# Substitutions in a minibinder against a Capnocytophaga DUF6884 protein

The target was a DUF6884 domain-containing protein from Capnocytophaga sp. oral taxon 336.

Target sequence: MNCKMRTIVLISCASQKEDSKMEAEKIYKSTLFKKSLAYAKKLKPDAIYILSALHHLLPLDRVTAPYNLTLNTMSKKERTEWGKKVVEQLKQVANLEKDTFVVLAGENYLTPIQSHLKHLELPLKGMKIGERLQFLTNKTA

Starting binder, 67 residues: QDEEFAEFSQEELEELREEFNEEYAEQIANMSEEERERPFRRFLRRIQRIAQGGGNLQEEDAELFQN

The two are predicted to dock like this:
Amino acid sequence: MNCKMRTIVLISCASQKEDSKMEAEKIYKSTLFKKSLAYAKKLKPDAIYILSALHHLLPLDRVTAPYNLTLNTMSKKERTEWGKKVVEQLKQVANLEKDTFVVLAGENYLTPIQSHLKHLELPLKGMKIGERLQFLTNKTA
Amino acid sequence: QDEEFAEFSQEELEELREEFNEEYAEQIANMSEEERERPFRRFLRRIQRIAQGGGNLQEEDAELFQN
Repeated sequence: MNCKMRTIVLISCASQKEDSKMEAEKIYKSTLFKKSLAYAKKLKPDAIYILSALHHLLPLDRVTAPYNLTLNTMSKKERTEWGKKVVEQLKQVANLEKDTFVVLAGENYLTPIQSHLKHLELPLKGMKIGERLQFLTNKTA
Repeated sequence: QDEEFAEFSQEELEELREEFNEEYAEQIANMSEEERERPFRRFLRRIQRIAQGGGNLQEEDAELFQN
């Protein structure tokens, strides 16, 4: 039994995508997403997943078709149901009680899942988008 | 569509405009939407420099509103 606590990074997706299917890590056009992914890789975590409005918990290397769905336009009930699916998927790949979750996501993606994550780190908490870009750029320079 | 800022998603541009409006509310209070576009584009260029590793948010506000 490995007793080592794992670090898992979760990054929310972006609304703008490339025009064709490709690996999930490459499909999002957002500068904030790209900077967040670069930061996540610098942490050398045990895993990185995308929080996808359509695909829920999405591995970086999964080939994904472009899609047009965002939690930002969902109702609270829809976000709650989305969060339940994400949590069920996380249980298959992580230990929700022992693993540390570093979450780089806006409130609409974080709120439905955060109560299920025992050890949560929020490096971008309280930052506006310019501050987030400055922080991420400085950490990946 | 402004090609100069194509690196930002529409969602990011909307958030940046909200940030600009909140941060500089006093400076823009008497400006029309059209008049706000020039300082907003200067703010976006500041953000671009930050994203490329060359700037910071502490640059003087007066530079945004200079003629």

The site combined a helical stretch of the target, Ile129 to Thr137, with the adjoining Lys128, the loop residues Ser15, Gln16, Ser30 and Thr31, and the helical Leu32 and Lys35. The binder approached it with two helices and their flanking loops. All structures and binding outcomes here were computed, not measured.

Each variant was built on the best design so far, called the incumbent. All substitutions were in the binder.

## 1. I47M

Ile47, in the binder's second helix, only grazed the target's Gly130 and Leu133. Against the starting design, I47M raised predicted affinity and became the incumbent. Methionine touched the same residues just as lightly, but binder Ile50 gained contact with target Leu133, and binder Glu12 with target Leu32. The flexible, unbranched side chain may have let its neighbours settle closer.

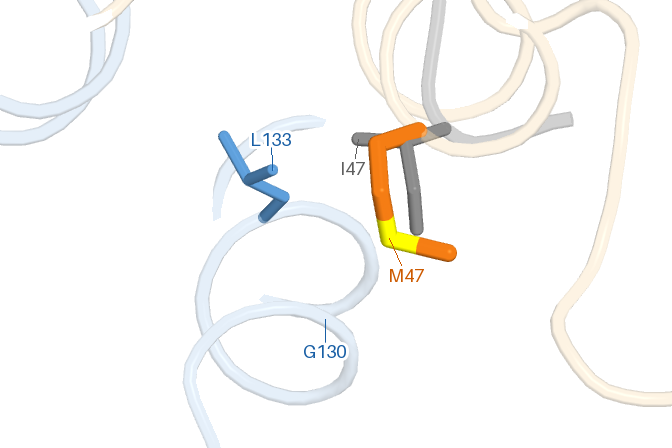
I47M near Gly130 and Leu133, with the old side chain gray, the new one orange and target residues blue. Throughout, dashed lines are the polar contacts of just the one model drawn; the text goes by what most predictions agree on, which may be fewer bonds.

## 2. E11I

Glu11, in the first helix, hydrogen-bonded to target Ser15. The E11I variant was predicted to be a much weaker binder than the incumbent and was dropped. It could not be placed reliably on the target. Isoleucine's side chain cannot hydrogen-bond, which may have mattered beside this polar loop.

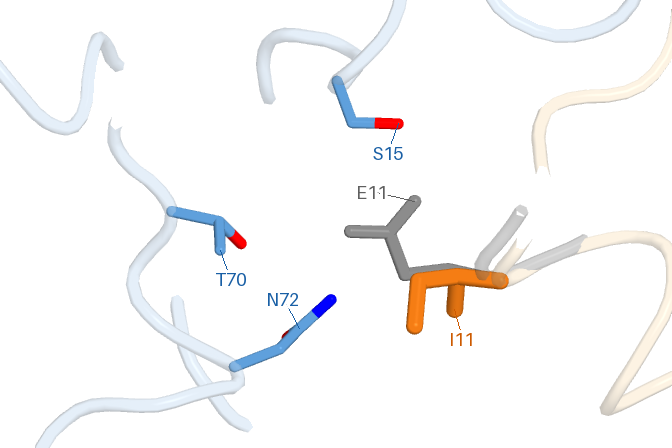
E11I, laid onto the earlier design's pose, near target Ser15, Thr70 and Asn72.

## 3. E12M

Glu12, in the first helix, hydrogen-bonded to target Ser30 and lay against Leu32 and Ile129. With E12M, the binder was predicted to bind far worse, and the incumbent stayed. No dependable binding geometry emerged. Methionine offers similar reach without a carboxylate, suggesting that nonpolar contact alone was insufficient here.

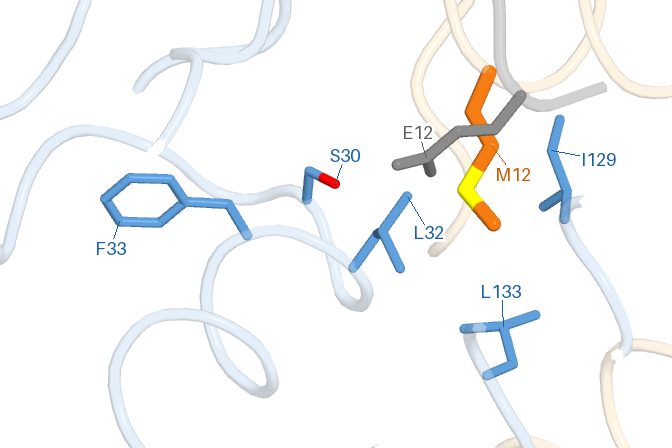
E12M near target Ser30, Leu32 and Ile129.

## 4. L16F

Leu16, in the first helix, rested on target Ile129. L16F was predicted to enhance affinity and was carried forward. Phenylalanine kept that contact, while binder Ala51 gained contact with target Leu133 and lost a backbone hydrogen bond to Thr137. The larger ring probably covered this hydrophobic patch more fully.

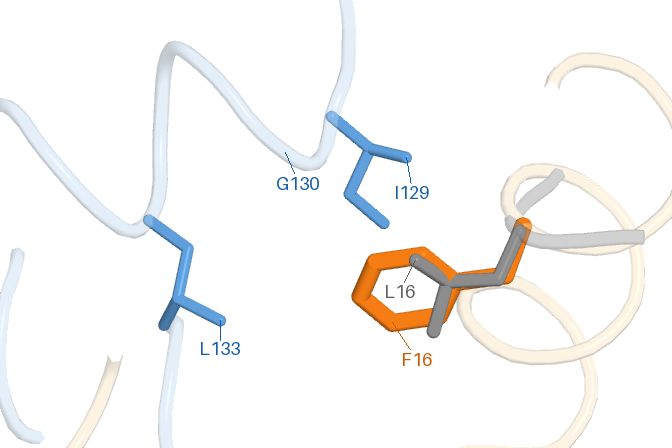
L16F near target Ile129, Gly130 and Leu133.

## 5. E23R/E60N

Glu23, in the first helix, brushed target Lys128, while the loop residue Glu60 had no lasting target contact. Together, the substitutions raised predicted affinity, giving a new incumbent. Arg23 formed a salt bridge with target Glu131, and Asn60 stayed clear of the target. The new charge pair is a plausible explanation, but neither substitution was tested alone.

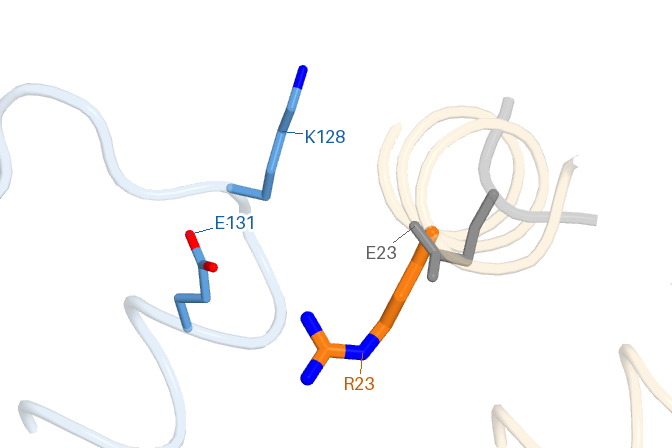
E23R near target Lys128 and Glu131.

## 6. E19Y

Glu19, in the first helix, leaned on target Lys128 and hydrogen-bonded to the backbone of Ile129 and Gly130, close to the like-charged Glu131. The E19Y variant was predicted to bind about as well as the incumbent and was not kept. Tyrosine lay across Lys128, Ile129 and Gly130, but those hydrogen bonds and binder Arg23's salt bridge disappeared. Better packing and reduced repulsion may have offset the losses.

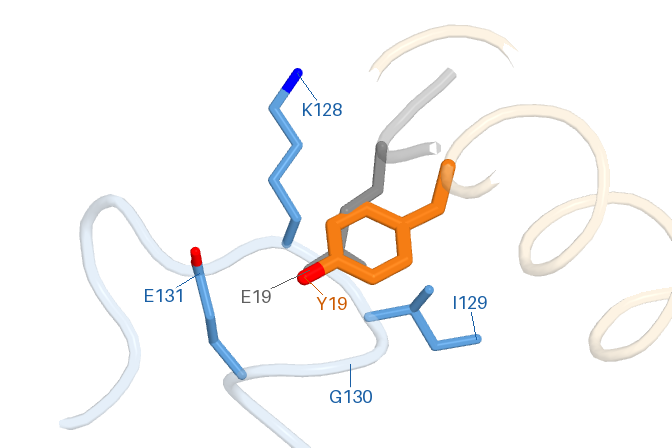
E19Y near target Lys128, Ile129, Gly130 and Glu131.

## 7. G54E

Gly54, in the loop after the second helix, made no sustained target contact. With G54E, predicted binding ended up about where it had been, and the incumbent stayed. Glutamate found no partner either, consistent with a position outside the interface.

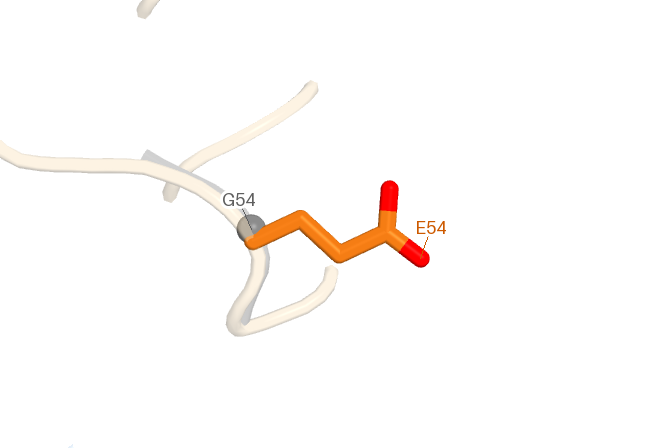
G54E, with no target residue close enough to be drawn.

## 8. E15I

Glu15, in the first helix, lay against target Ile129 and formed a salt bridge with Arg132. E15I was predicted to reduce affinity sharply and was discarded. Isoleucine still touched Ile129, but the salt bridge vanished, as did binder Glu12's contact with Ile129. Besides removing a charge, the β-branched side chain may have disturbed how the helix sat.

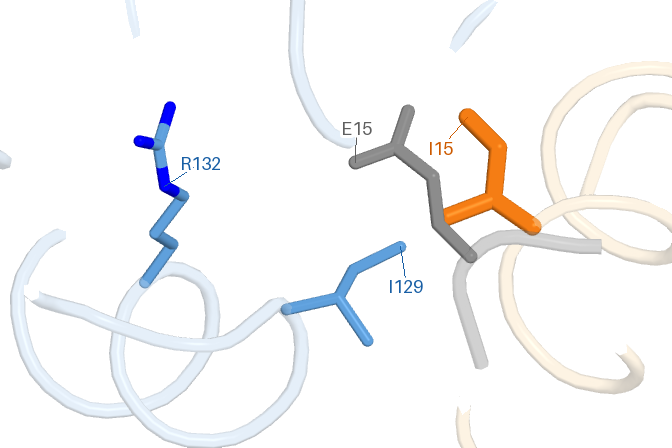
E15I near target Ile129 and Arg132.

## 9. E7Q/L57N

Glu7, in the N-terminal loop, hydrogen-bonded to target Thr31. Leu57, in the loop after the second helix, contacted target Glu131 and Gln134, also bonding to the latter through its backbone. The pair lowered predicted affinity and was not kept. Gln7 bonded to Thr31 through its backbone, while Asn57 retained only the backbone bond to Gln134. Losing leucine's packing may have contributed, though the two effects could not be separated.

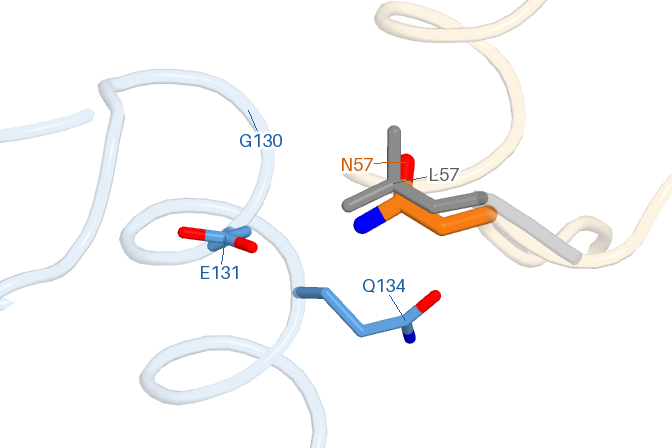
L57N near target Gly130, Glu131 and Gln134.

## 10. L57T

Here Leu57, which lay against target Glu131 and Gln134, was changed alone. The L57T variant was a weaker predicted binder, so the incumbent stayed. Threonine kept the backbone bond to Gln134 but otherwise touched only Gly130, and binder Arg23 lost its salt bridge. As with asparagine, a smaller polar side chain seemed a poor replacement for leucine's nonpolar bulk.

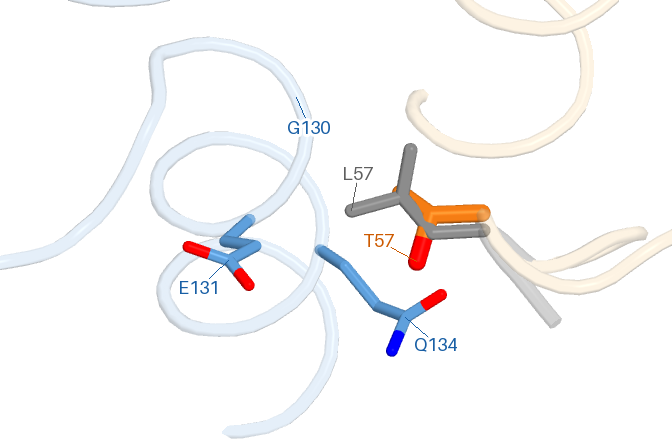
L57T near target Gly130, Glu131 and Gln134.

## 11. E15R/F16W/A51L

Glu15 paired with target Arg132 and, like Phe16, touched Ile129. Ala51, in the second helix, contacted target Leu133 and bonded to Lys35 through its backbone. With all three replaced, the binder was predicted to bind far worse and was dropped. Its placement on the target was uncertain. Crowding by larger side chains or repulsion from Arg132 could explain this, but no single substitution could be blamed.

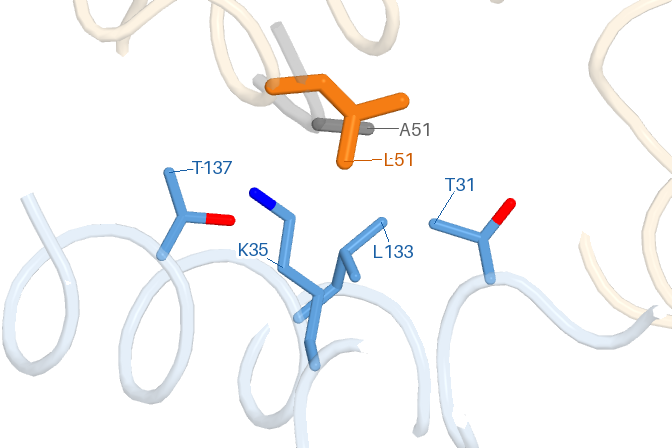
A51L near target Thr31, Lys35, Leu133 and Thr137.

## 12. N21Y/A25R

Asn21 and Ala25, both in the first helix, had no persistent target contacts. N21Y/A25R was predicted to be affinity-neutral and was not carried forward. Neither new side chain engaged the target, probably because these positions pointed away from it.

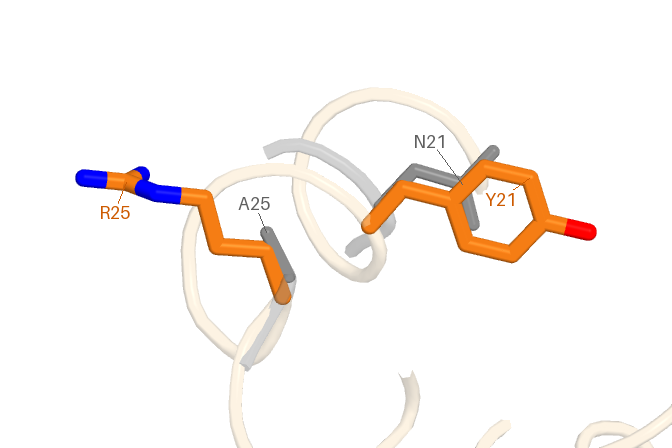
N21Y/A25R, with no target residue close enough to be drawn.

## 13. E19Y/Y24N/E34A

Glu19 touched target Lys128 and bonded to the backbone of Ile129 and Gly130. Tyr24 and Glu34, in the first and second helices respectively, lacked regular target contacts. The combination raised predicted affinity and became the incumbent.

Tyr19 again covered Lys128, Ile129 and Gly130, binder Phe16 reached target Leu133, and Arg23 lost its salt bridge. Since E19Y alone had been neutral, the other substitutions presumably contributed. Neither touched the target steadily, so the contacts did not reveal how.

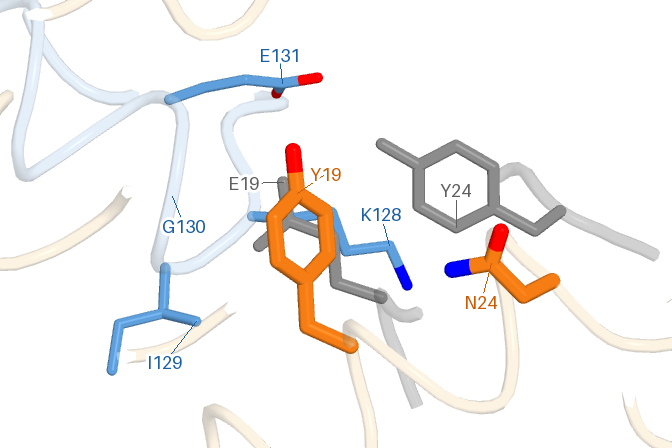
E19Y and Y24N, shown with target Lys128, Ile129, Gly130 and Glu131.

## 14. Y19E/M47I/L57A

Tyr19 covered target Lys128 through Gly130, Met47 now rested on Leu133, and Leu57 lay against Gly130 and Glu131. This variant was predicted to be a much weaker binder and was discarded. Glu19 touched Lys128 and bonded to the Gly130 backbone, Ile47 only skimmed Gly130 and Leu133, and Ala57 contacted Glu131 and Gln134. Thinner packing at several places probably added up.

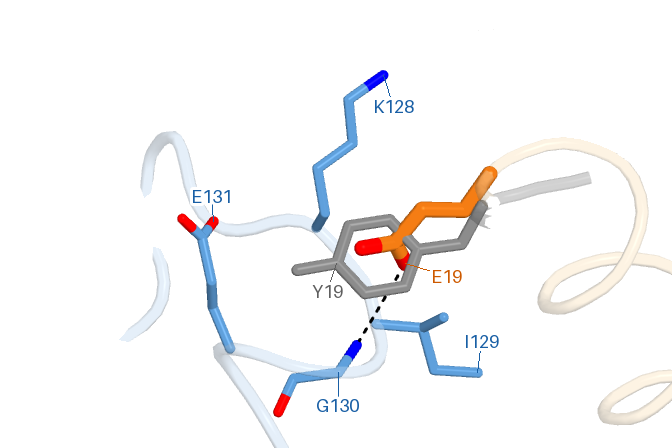
Y19E near target Lys128, Ile129, Gly130 and Glu131.

## 15. E7T/M47I

Glu7 bonded to target Thr31 through its backbone, and Met47 rested on Leu133. With E7T/M47I, predicted binding ended up worse, and the incumbent stayed. Thr7 preserved the backbone bond, but Ile47 scarcely reached Leu133, and binder Phe16 and Ile50 both lost contact with it. This fitted the earlier preference for methionine, although E7T may also have contributed.

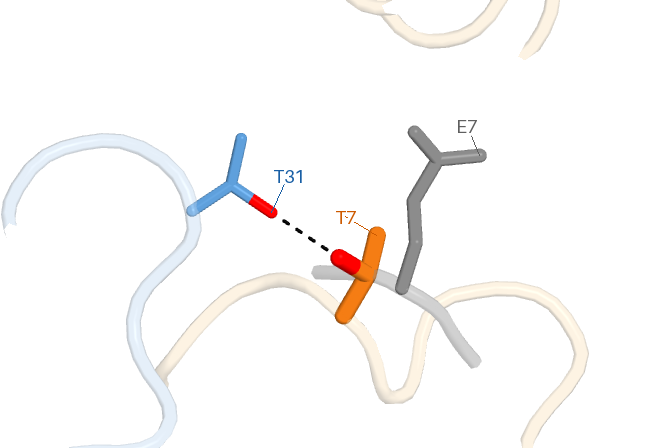
E7T near target Thr31.

## 16. F16L/Y19E/M47I

Phe16 touched target Ile129 and Leu133, Tyr19 covered Lys128 through Gly130, and Met47 contacted Leu133. Restoring the starting residues together was predicted to reduce affinity, so the incumbent stayed. Leu16 reached only Ile129, Ile47 made glancing contact, and binder Ile50 lost Leu133. Glu19 regained hydrogen bonds to the target backbone but sat near Glu131, and binder Glu15 lost its salt bridge. The restored bonds apparently could not compensate.

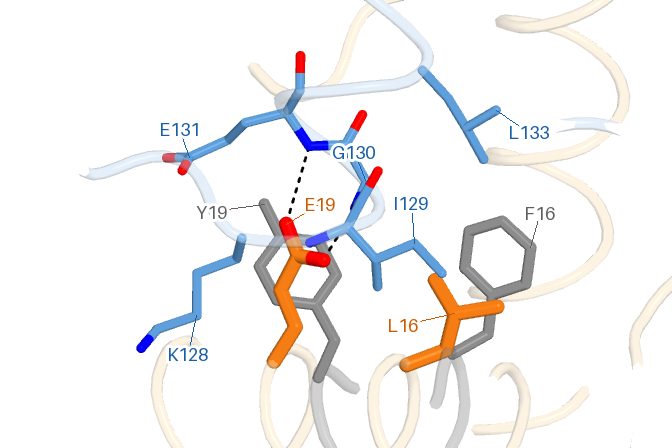
F16L and Y19E near target Lys128, Ile129, Gly130, Glu131 and Leu133.

## 17. E15K

Glu15 still lay against target Ile129 and paired with Arg132. E15K kept predicted affinity near the incumbent's level and was not adopted. Lysine retained the Ile129 contact without the salt bridge, while binder Tyr19 gained packing and a hydrogen bond with target Glu131. The bridge therefore seemed dispensable in this design. Isoleucine's earlier cost may have reflected its branched, nonpolar character more than the missing negative charge.

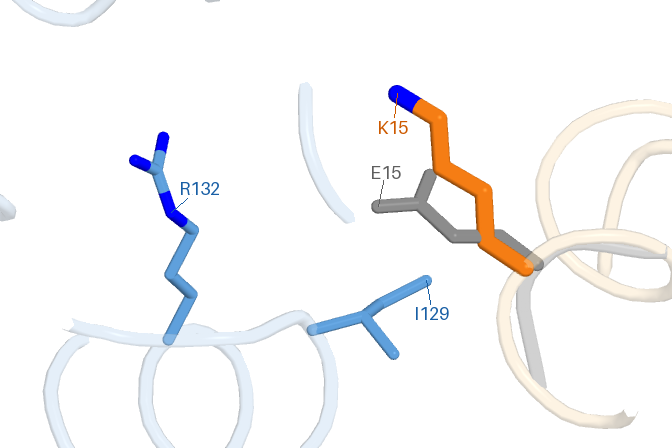
E15K near target Ile129 and Arg132.

## 18. E12T/I50Q

Glu12 hydrogen-bonded to target Ser30 and the backbone of Thr31 and Leu32, and also touched Ile129. Ile50, in the second helix, lay against target Leu133 and Gln134. The E12T/I50Q variant was a far weaker predicted binder and was dropped. No trustworthy bound arrangement was found. Threonine was probably too short to reproduce glutamate's bonds, and glutamine put a polar group beside Leu133; either could have been responsible.

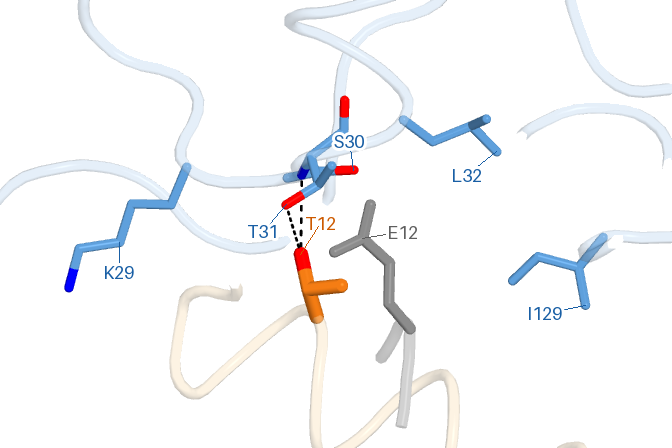
E12T near target Ser30, Thr31, Leu32 and Ile129.

## The final design and the target's preferences

The best design was variant 13, carrying L16F/E19Y/E23R/Y24N/E34A/I47M/E60N. It was predicted to bind far better than the starting design, with a confidently modelled interface.

Final sequence: QDEEFAEFSQEELEEFREYFNERNAEQIANMSEAERERPFRRFLRRMQRIAQGGGNLQENDAELFQN

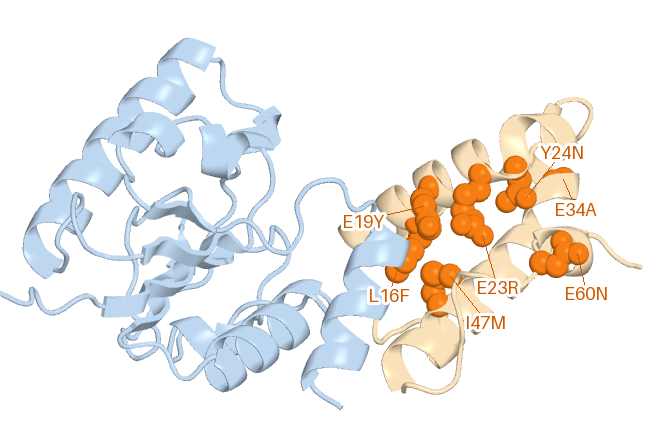
The final complex, with the target pale blue, the binder pale orange and side chains that differ from the start as orange spheres.

The predictions favor a polar anchor beside a well-covered hydrophobic patch. The anchor is binder Glu12, bonding to target Ser30 and the backbone of Thr31 and Leu32, with glutamate also preferred over isoleucine at neighbouring position 11. Around target Ile129 and Leu133, they favor Phe16 and Met47, supported by Ile50 and Ala51. Leu57 supplies nonpolar bulk against target Gly130 and Glu131.

At binder position 15, a long, flexible, charged side chain appears suitable, whether glutamate or lysine. Tyr19 covers target Lys128 through Gly130, though its predicted benefit appeared only alongside other substitutions. Binder Glu22 pairs with target Lys128, but was never varied, and Arg23's salt bridge did not persist.

The predictions argue against nonpolar replacements at binder positions 11 and 12, isoleucine at 15 or 47, and smaller polar residues at 57. Combining E15R, F16W and A51L was also strongly disfavored, while the substitutions tried at 21, 25 and 54 offered no predicted gain.